# Tuning a nanobody against a MerR family regulator

The target is a MerR family transcriptional regulator from Alphaproteobacteria: MTEVTTVHVLVGISRLAEMTGSTARALRHYEDAGLVRPHRTAAGVRQFTPAQCDLVAMIVRLRRCDLPLDVIRSLLTETCSDAERQTRLQAVLNERAQDLERKLKLVTATLKEAA

The starting binder is a nanobody: QVKLEESGGGLVQAGRSLRLSCAASEHLSIFHTIGWFRQAPGKERESVAVIFQFAKYTSYADSVKGRFTISRDNAKKTLYLQMNSLKPEDTAVYYCAAILIFDNRATSWGQGTQVTVSS

Predicted complex (target, then binder):
Amino acid sequence: MTEVTTVHVLVGISRLAEMTGSTARALRHYEDAGLVRPHRTAAGVRQFTPAQCDLVAMIVRLRRCDLPLDVIRSLLTETCSDAERQTRLQAVLNERAQDLERKLKLVTATLKEAA
Amino acid sequence: QVKLEESGGGLVQAGRSLRLSCAASEHLSIFHTIGWFRQAPGKERESVAVIFQFAKYTSYADSVKGRFTISRDNAKKTLYLQMNSLKPEDTAVYYCAAILIFDNRATSWGQGTQVTVSS
Repeated sequence: MTEVTTVHVLVGISRLAEMTGSTARALRHYEDAGLVRPHRTAAGVRQFTPAQCDLVAMIVRLRRCDLPLDVIRSLLTETCSDAERQTRLQAVLNERAQDLERKLKLVTATLKEAA
Repeated sequence: QVKLEESGGGLVQAGRSLRLSCAASEHLSIFHTIGWFRQAPGKERESVAVIFQFAKYTSYADSVKGRFTISRDNAKKTLYLQMNSLKPEDTAVYYCAAILIFDNRATSWGQGTQVTVSS
């Protein structure tokens, strides 16, 4: 018995890096870290489904928010509901925002002192 | 489990336009990719248009580029497909889908809406 097959538009690593504003090296690192597992052609060329492209885009965005990769991995791999995952993501980003606000205040104060 | 309901299909003359809608029973989490798919008689289901949440990018099948536009209204929990310059080969059942980005086997599909394009 064969399940219904869906034909996806597949995306190569160079195109995905361009789409996400990242590099092929970074994307290979995410694969090596177990965050994404693209399909491979017979020649070994990586191919990403649309869902995998969006997963990579999310990882890149979170890295640009300066979240550690191990925090991102924990968020993605921990068994929980979508609602719990959403709540954890919001908490992590809120903590990051508060930390950046504190650092901005310190930089601003230090700049005044250096003047 | 989110429920999806497509609407807006019908019989239309080649060269005309249709707008499909997909209503979701609840807000989709940011961990879902959303899009439109279609299946013509005797063919495999294929992706038509997909919105990437984080890339702020939209992917289209080559056969529909320049003619179809996908869009989303989060306040209404609704996904749209504007289909312009329709051709007979666009005849298919159109489905919306919410695909979990970690595991595509957890895909939620709508029931489908028929689009028939007469020459």

The site combines a target loop, Thr5 to Val9, with a helical surface. There, nonpolar Met19, Pro50, Ala51, Leu55, Met58, Leu76 and Leu89 lie among charged Arg15, Asp54, Arg61, Asp82 and Arg85. Numbering runs sequentially along each chain and follows no antibody scheme.

Every structure and binding outcome here comes from computation, and none has been measured. Each variant is built on the best design so far, the incumbent, and compared with it.

## 1. F31N/F102V

Problem: Binder Phe31 in CDR1 rests against target Met58, Arg85, Gln86 and Leu89, and Phe102 in CDR3 against target Leu76 and Arg85. What does F31N/F102V do to the strength of the complex?

Solution: It is predicted to weaken it greatly, and no reliable binding arrangement emerges. Losing both rings probably uncovers a nonpolar patch, though their contributions cannot be separated.

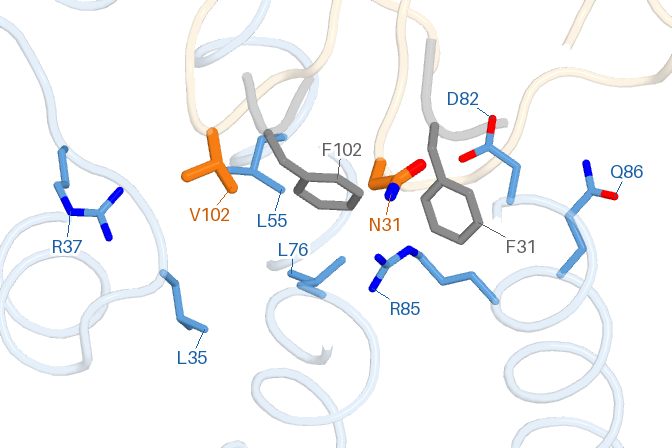
F31N/F102V, with old side chains gray, new ones orange and target residues, including Leu76, Arg85 and Gln86, blue. Here and below, any dashes link polar atoms that lie close in one sampled model; the description keeps to bonds found in a majority of the models.

## 2. N104D

Problem: Binder Asn104 in CDR3 has no lasting contact with the target. Does N104D weaken binding?

Solution: No, predicted binding strengthens, and the substitution is kept. Asp104 only grazes target Thr49. Elsewhere, binder Arg45 gains target Val4 while binder Ile30 loses target Leu89. These contacts do not clearly explain the gain.

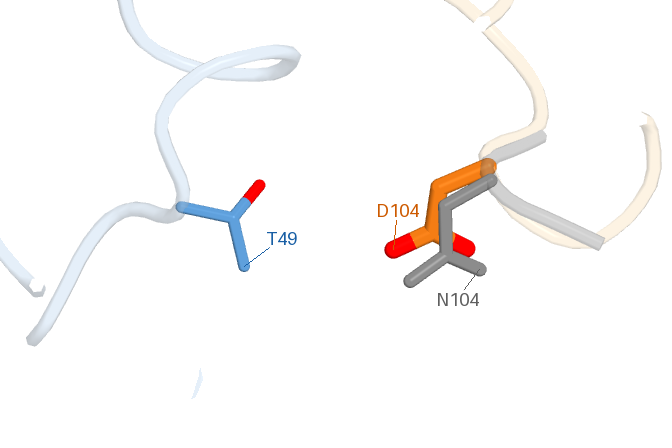
N104D beside target Thr49.

## 3. I99A

Problem: Binder Ile99 in CDR3 sits against target Ala51. Can you tell me whether I99A improves affinity?

Solution: No, predicted affinity drops sharply, and the binder cannot be placed with confidence. Alanine may leave a cavity at the interface or remove support for CDR3.

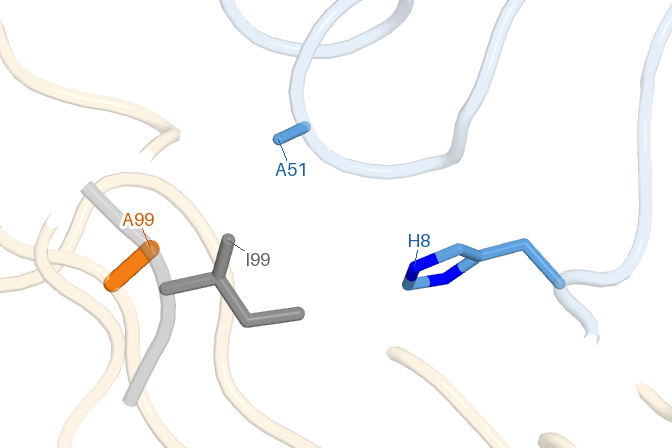
I99A laid onto the earlier design's pose, with target His8 and Ala51.

## 4. Y57E/L100N

Problem: Binder Tyr57 in CDR2 leans on target Met19, while Leu100 in CDR3 brushes target Ala51 and Asp82. Could Y57E/L100N boost binding?

Solution: Yes, a boost is predicted, and this variant becomes the incumbent. Glu57 keeps the Met19 contact and forms a salt bridge with target Arg15, while Asn100 brushes the same partners as leucine. Charge pairing plausibly helps, but neither substitution is tested alone.

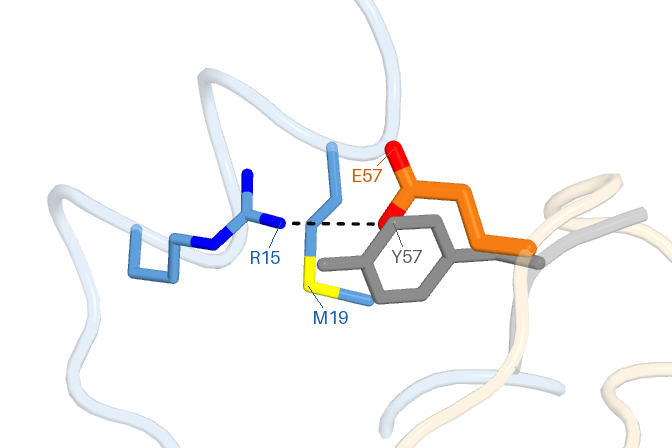
Y57E with target Arg15 and Met19.

## 5. F52D/N100S

Problem: Binder Phe52 in CDR2 covers target Met19, Pro50, Cys53 and Asp54, and binder Asn100 skims target Ala51 and Asp82. What does F52D/N100S do to the complex?

Solution: It weakens the modelled complex. The binder shifts, with Asp52 just reaching target Asp54 and Ser100 just reaching target Ala51. Trading a ring for a carboxylate near another acid probably contributes.

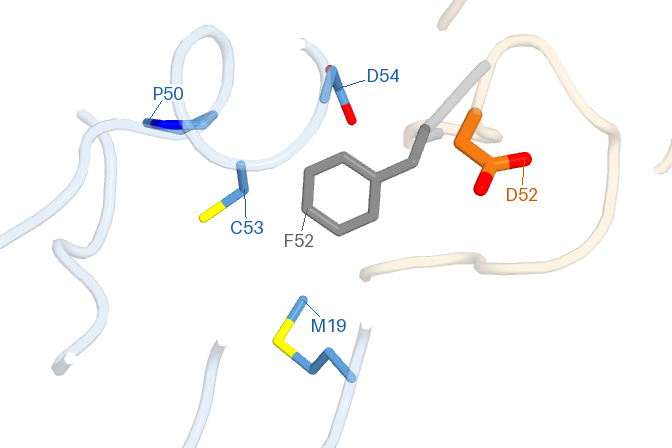
F52D with target Met19, Pro50, Cys53 and Asp54.

## 6. S29N/F52H

Problem: Binder Ser29 in CDR1 hydrogen-bonds to target Asp82, and binder Phe52 covers the patch around target Pro50. Does S29N/F52H weaken binding?

Solution: No, predicted binding looks about the same, so the incumbent stays. Asn29 loses the hydrogen bond. His52 lies against target Met19, Pro50 and Cys53 and hydrogen-bonds to the Pro50 backbone, suggesting that a polar ring can serve here.

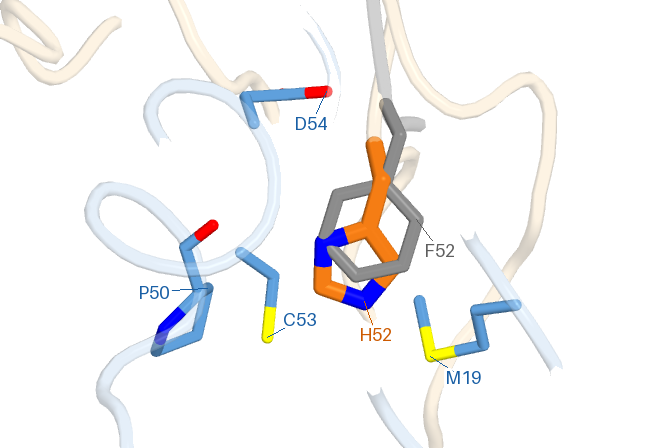
F52H with target Met19, Pro50, Cys53 and Asp54.

## 7. T33V

Problem: Binder Thr33 in CDR1 hydrogen-bonds to target Asp54. Would you say that T33V improves affinity?

Solution: Yes, computed affinity improves, and the substitution carries forward. Val33 nestles against target Pro50 and Asp54. The backbone of binder Ala55 now hydrogen-bonds to that aspartate, and binder Asn100 to target Asp82. Valine resembles threonine in shape, so nonpolar packing and the new bonds may more than repay the lost hydroxyl.

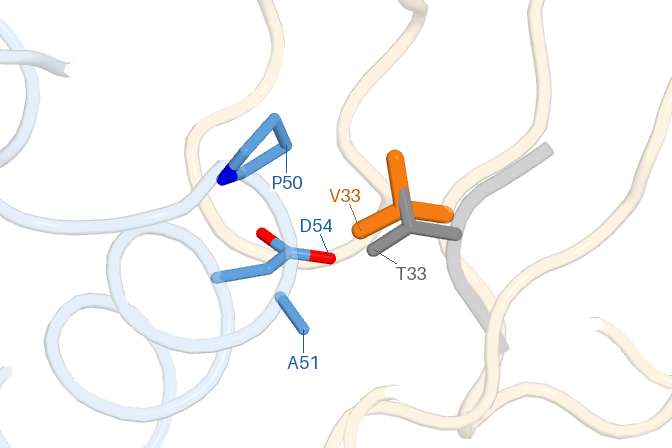
T33V with target Pro50, Ala51 and Asp54.

## 8. F54V/D104G

Problem: Binder Phe54 in CDR2 contacts target Asp54, Ala57 and Met58. Binder Asp104 now hydrogen-bonds to target Thr49 and meets Ala51. Could F54V/D104G boost binding?

Solution: No, binding is expected to stay level, and neither substitution is kept. Val54 preserves the ring's partners and the backbone hydrogen bonds to target Asp54 and Arg61, which may explain the tolerance. Gly104 loses the Thr49 bond, and binder Ser29 releases target Asp82, so neither link seems essential.

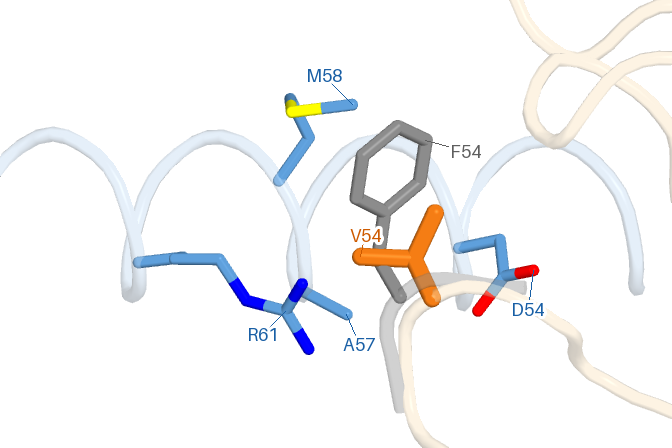
F54V with target Asp54, Ala57, Met58 and Arg61.

## 9. F31W

Problem: Binder Phe31 lies among target Met58, Asp82, Arg85, Gln86 and Leu89. What does F31W do to the strength of the complex?

Solution: It is predicted to weaken it. Trp31 adds target Leu76 and a hydrogen bond to the Asp82 backbone, but binder Asn100, Phe102 and Asp104 each lose a contact. The larger ring may gain its reach at CDR3's expense.

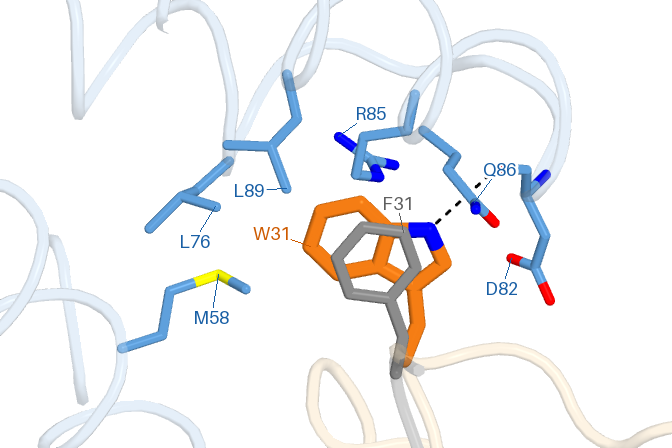
F31W with target Met58, Leu76, Asp82, Arg85, Gln86 and Leu89.

## 10. N100L/R105K

Problem: In CDR3, binder Asn100 hydrogen-bonds to target Asp82, and binder Arg105 grazes target Glu3. Does N100L/R105K weaken binding?

Solution: Yes, predicted binding falls steeply, leaving no dependable model of the complex. The old contacts hardly explain this, since earlier incumbents tolerate Leu100. Arg105 may have a structural role, but its effect is not isolated.

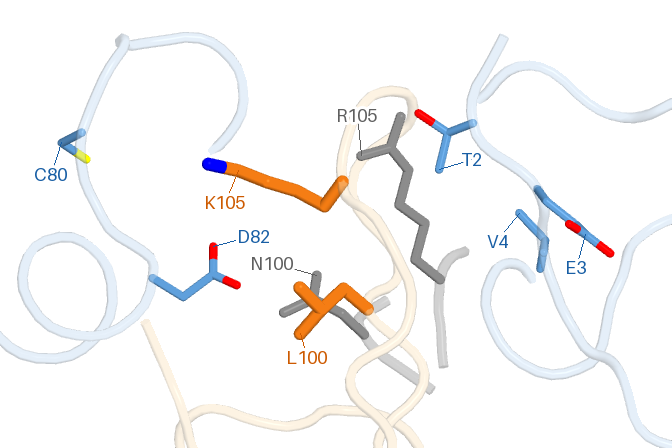
N100L/R105K with target residues including Glu3 and Asp82.

## 11. S29A/F54Y

Problem: Binder Ser29 hydrogen-bonds to target Asp82, and binder Phe54 rests on target Asp54, Ala57 and Met58. Can you tell me whether S29A/F54Y improves affinity?

Solution: No, modelled affinity drops. Ala29 makes no lasting contact, Tyr54 keeps phenylalanine's partners, and binder Phe102 loses target Met58. The cause is unclear, because variants 6 and 8 lose the serine's bond at no net cost.

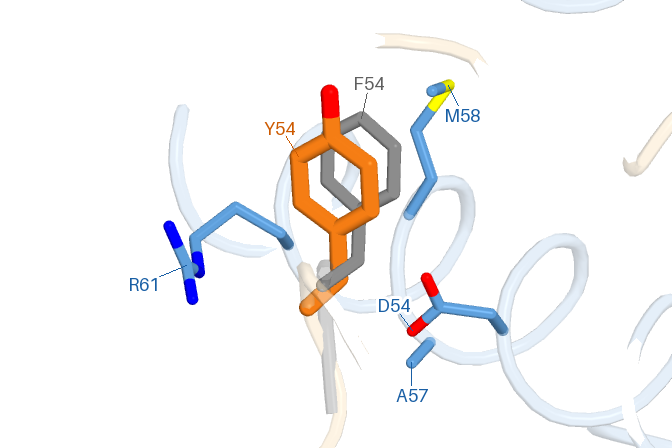
F54Y with target Asp54, Ala57, Met58 and Arg61.

## 12. F52V/F54Y

Problem: Binder Phe52 and Phe54 together span target Met19, Pro50, Cys53, Asp54, Ala57 and Met58. Could F52V/F54Y boost binding?

Solution: No, it is predicted to reduce binding greatly, and no trustworthy arrangement appears. Since variant 11 still docks with Tyr54, suspicion falls on the short, branched Val52, or on the combination.

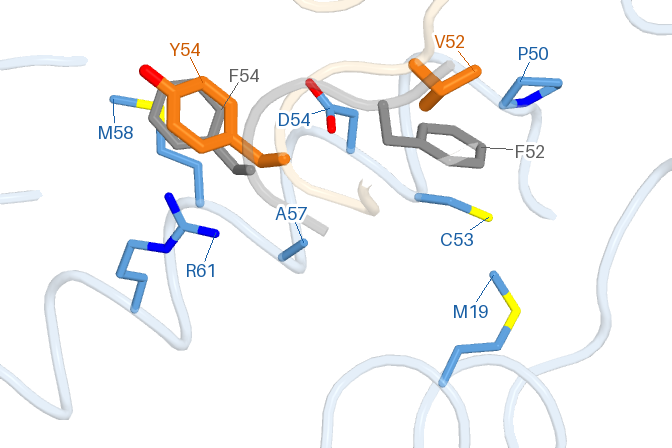
F52V/F54Y with target residues including Met19, Pro50, Asp54 and Met58.

## 13. F102R

Problem: Binder Phe102 presses against target Leu55, Met58, Leu76 and Arg85. What does F102R do to the complex?

Solution: It severely weakens the computed complex. The binder shifts, and Arg102 hydrogen-bonds to the backbone of target Cys80 but leaves the nonpolar partners and sits against target Arg85. Lost hydrophobic packing and repulsion between positive charges probably both contribute.

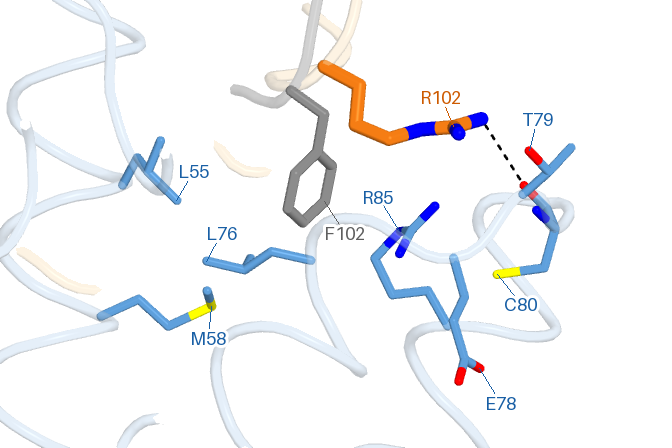
F102R with target residues including Leu55, Met58, Leu76, Cys80 and Arg85.

## 14. F52M/F54W

Problem: Binder Phe52 covers target Met19, Pro50, Cys53 and Asp54, while binder Phe54 meets target Asp54, Ala57 and Met58. Does F52M/F54W weaken binding?

Solution: No, predicted binding strengthens, making this the incumbent. Met52 retains its predecessor's partners except Cys53. Trp54 gives up the backbone bond to target Arg61 but extends its packing to Arg61 and Leu89. A flexible nonpolar chain beside a broader ring may fit this surface better, though the credit belongs to the pair.

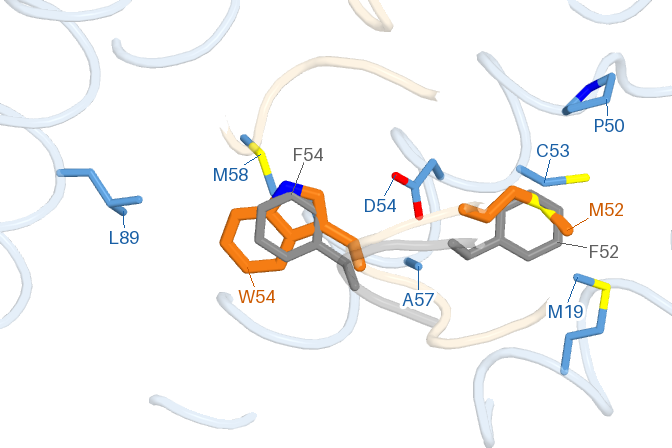
F52M/F54W with target residues including Met19, Pro50, Met58 and Leu89.

## 15. V33H/W54A

Problem: Binder Val33 touches target Ala51 and Asp54, and binder Trp54 spans target Asp54, Ala57, Met58, Arg61 and Leu89. Would you say that V33H/W54A improves affinity?

Solution: No, predicted affinity drops sharply. His33 contacts target Pro50 and Ala51 and hydrogen-bonds to Asp54, while binder Ala54 keeps only that aspartate. Losing the indole's broad coverage is a likely cause, although histidine's bulk may also matter.

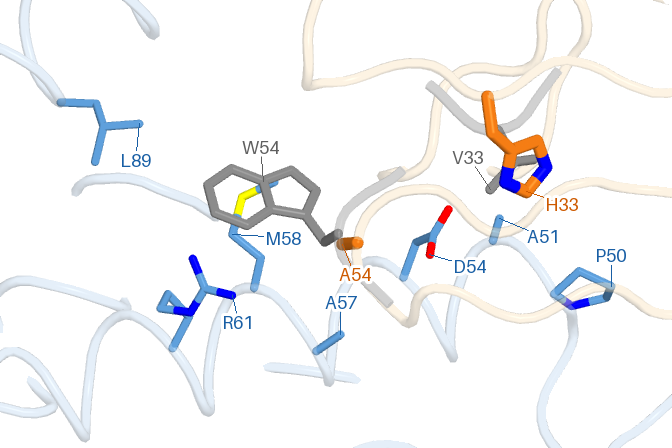
V33H/W54A with target residues including Pro50, Asp54, Met58 and Leu89.

## 16. I101H/D104H

Problem: Binder Ile101 in CDR3 contacts target Ala51, Asp54 and Leu55, and binder Asp104 engages target Thr49 and Ala51. Could I101H/D104H boost binding?

Solution: No, computed binding stays about level, and the incumbent remains. His101 adds target Met58 and a hydrogen bond to Asp54, while His104 moves to target Gln52. Contacts lost by binder Trp54 and Phe102 may offset the gains.

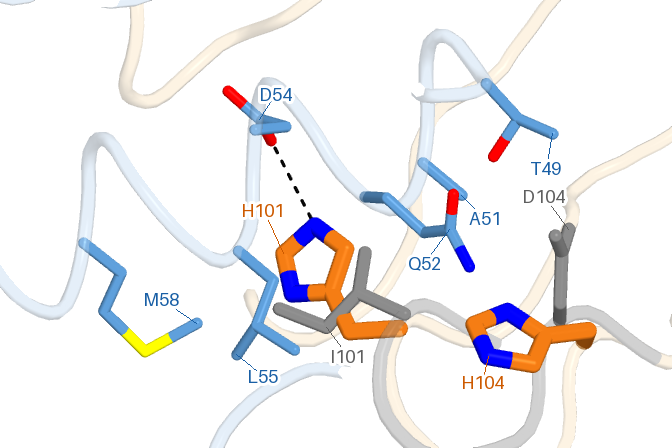
I101H/D104H with target Thr49, Ala51, Gln52, Asp54, Leu55 and Met58.

## 17. V33M/W54F

Problem: Binder Val33 sits against target Ala51 and Asp54, and binder Trp54 reaches from that aspartate to target Leu89. What does V33M/W54F do to the strength of the complex?

Solution: It is predicted to weaken it. Met33 adds target Pro50, but Phe54 misses target Leu89, and binder framework residues Arg45 and Ser47 lose their backbone bonds to target Val7. The longer methionine, the smaller ring or both may alter how the nanobody sits.

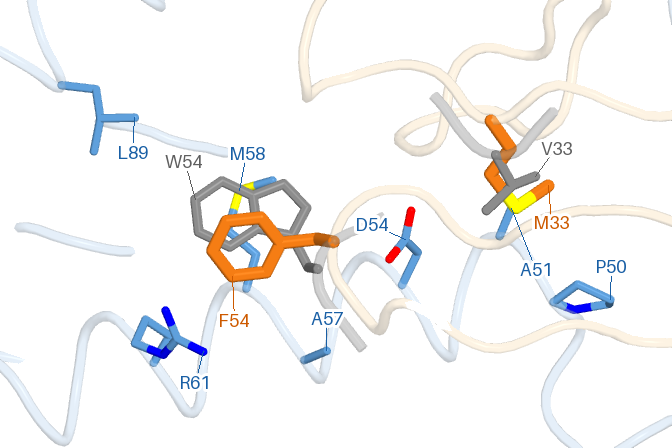
V33M/W54F with target residues including Pro50, Asp54, Arg61 and Leu89.

## What the target asks of a binder

The best design is variant 14, which carries T33V/F52M/F54W/Y57E/L100N/N104D. Its interface is confidently modelled, and it is predicted to bind far better than the starting nanobody.

Its sequence is: QVKLEESGGGLVQAGRSLRLSCAASEHLSIFHVIGWFRQAPGKERESVAVIMQWAKETSYADSVKGRFTISRDNAKKTLYLQMNSLKPEDTAVYYCAAINIFDDRATSWGQGTQVTVSS

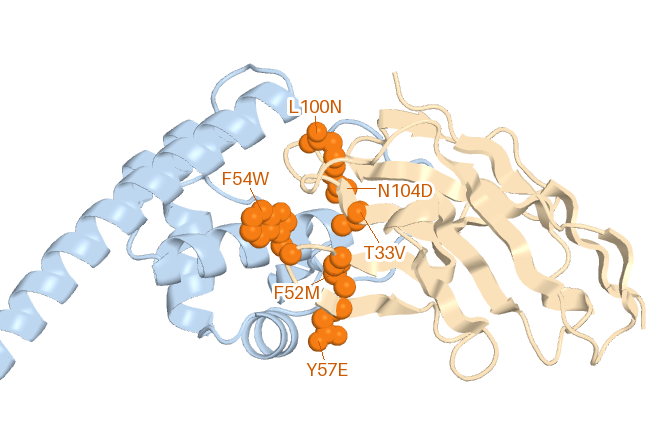
The final complex, with the target pale blue, the binder pale orange and side chains that differ from the start as orange spheres.

The predictions favor nonpolar coverage of the target's helices. Binder Phe31 and Phe102 cover the region around target Met58, Leu76 and Leu89. Nearer target Ala51, valine is preferred to threonine at binder position 33, and isoleucine to alanine at 99. In CDR2, Met52 with Trp54 is the best pairing tried, although variants with His52 or Val54 hold level.

Around this core, the favored design pairs binder Glu57 with target Arg15 and binder Asp104 with target Thr49. Backbone hydrogen bonds tie CDR2 to target Asp54 and the framework to target Val7.

On the binder, the predictions argue against tryptophan at 31, alanine at 99 and arginine at 102. Less certainly, because the substitutions come in pairs, they also disfavor removing the rings at 31 and 102, aspartate or valine at 52, alanine or tyrosine at 54, larger side chains at 33, and N100L/R105K.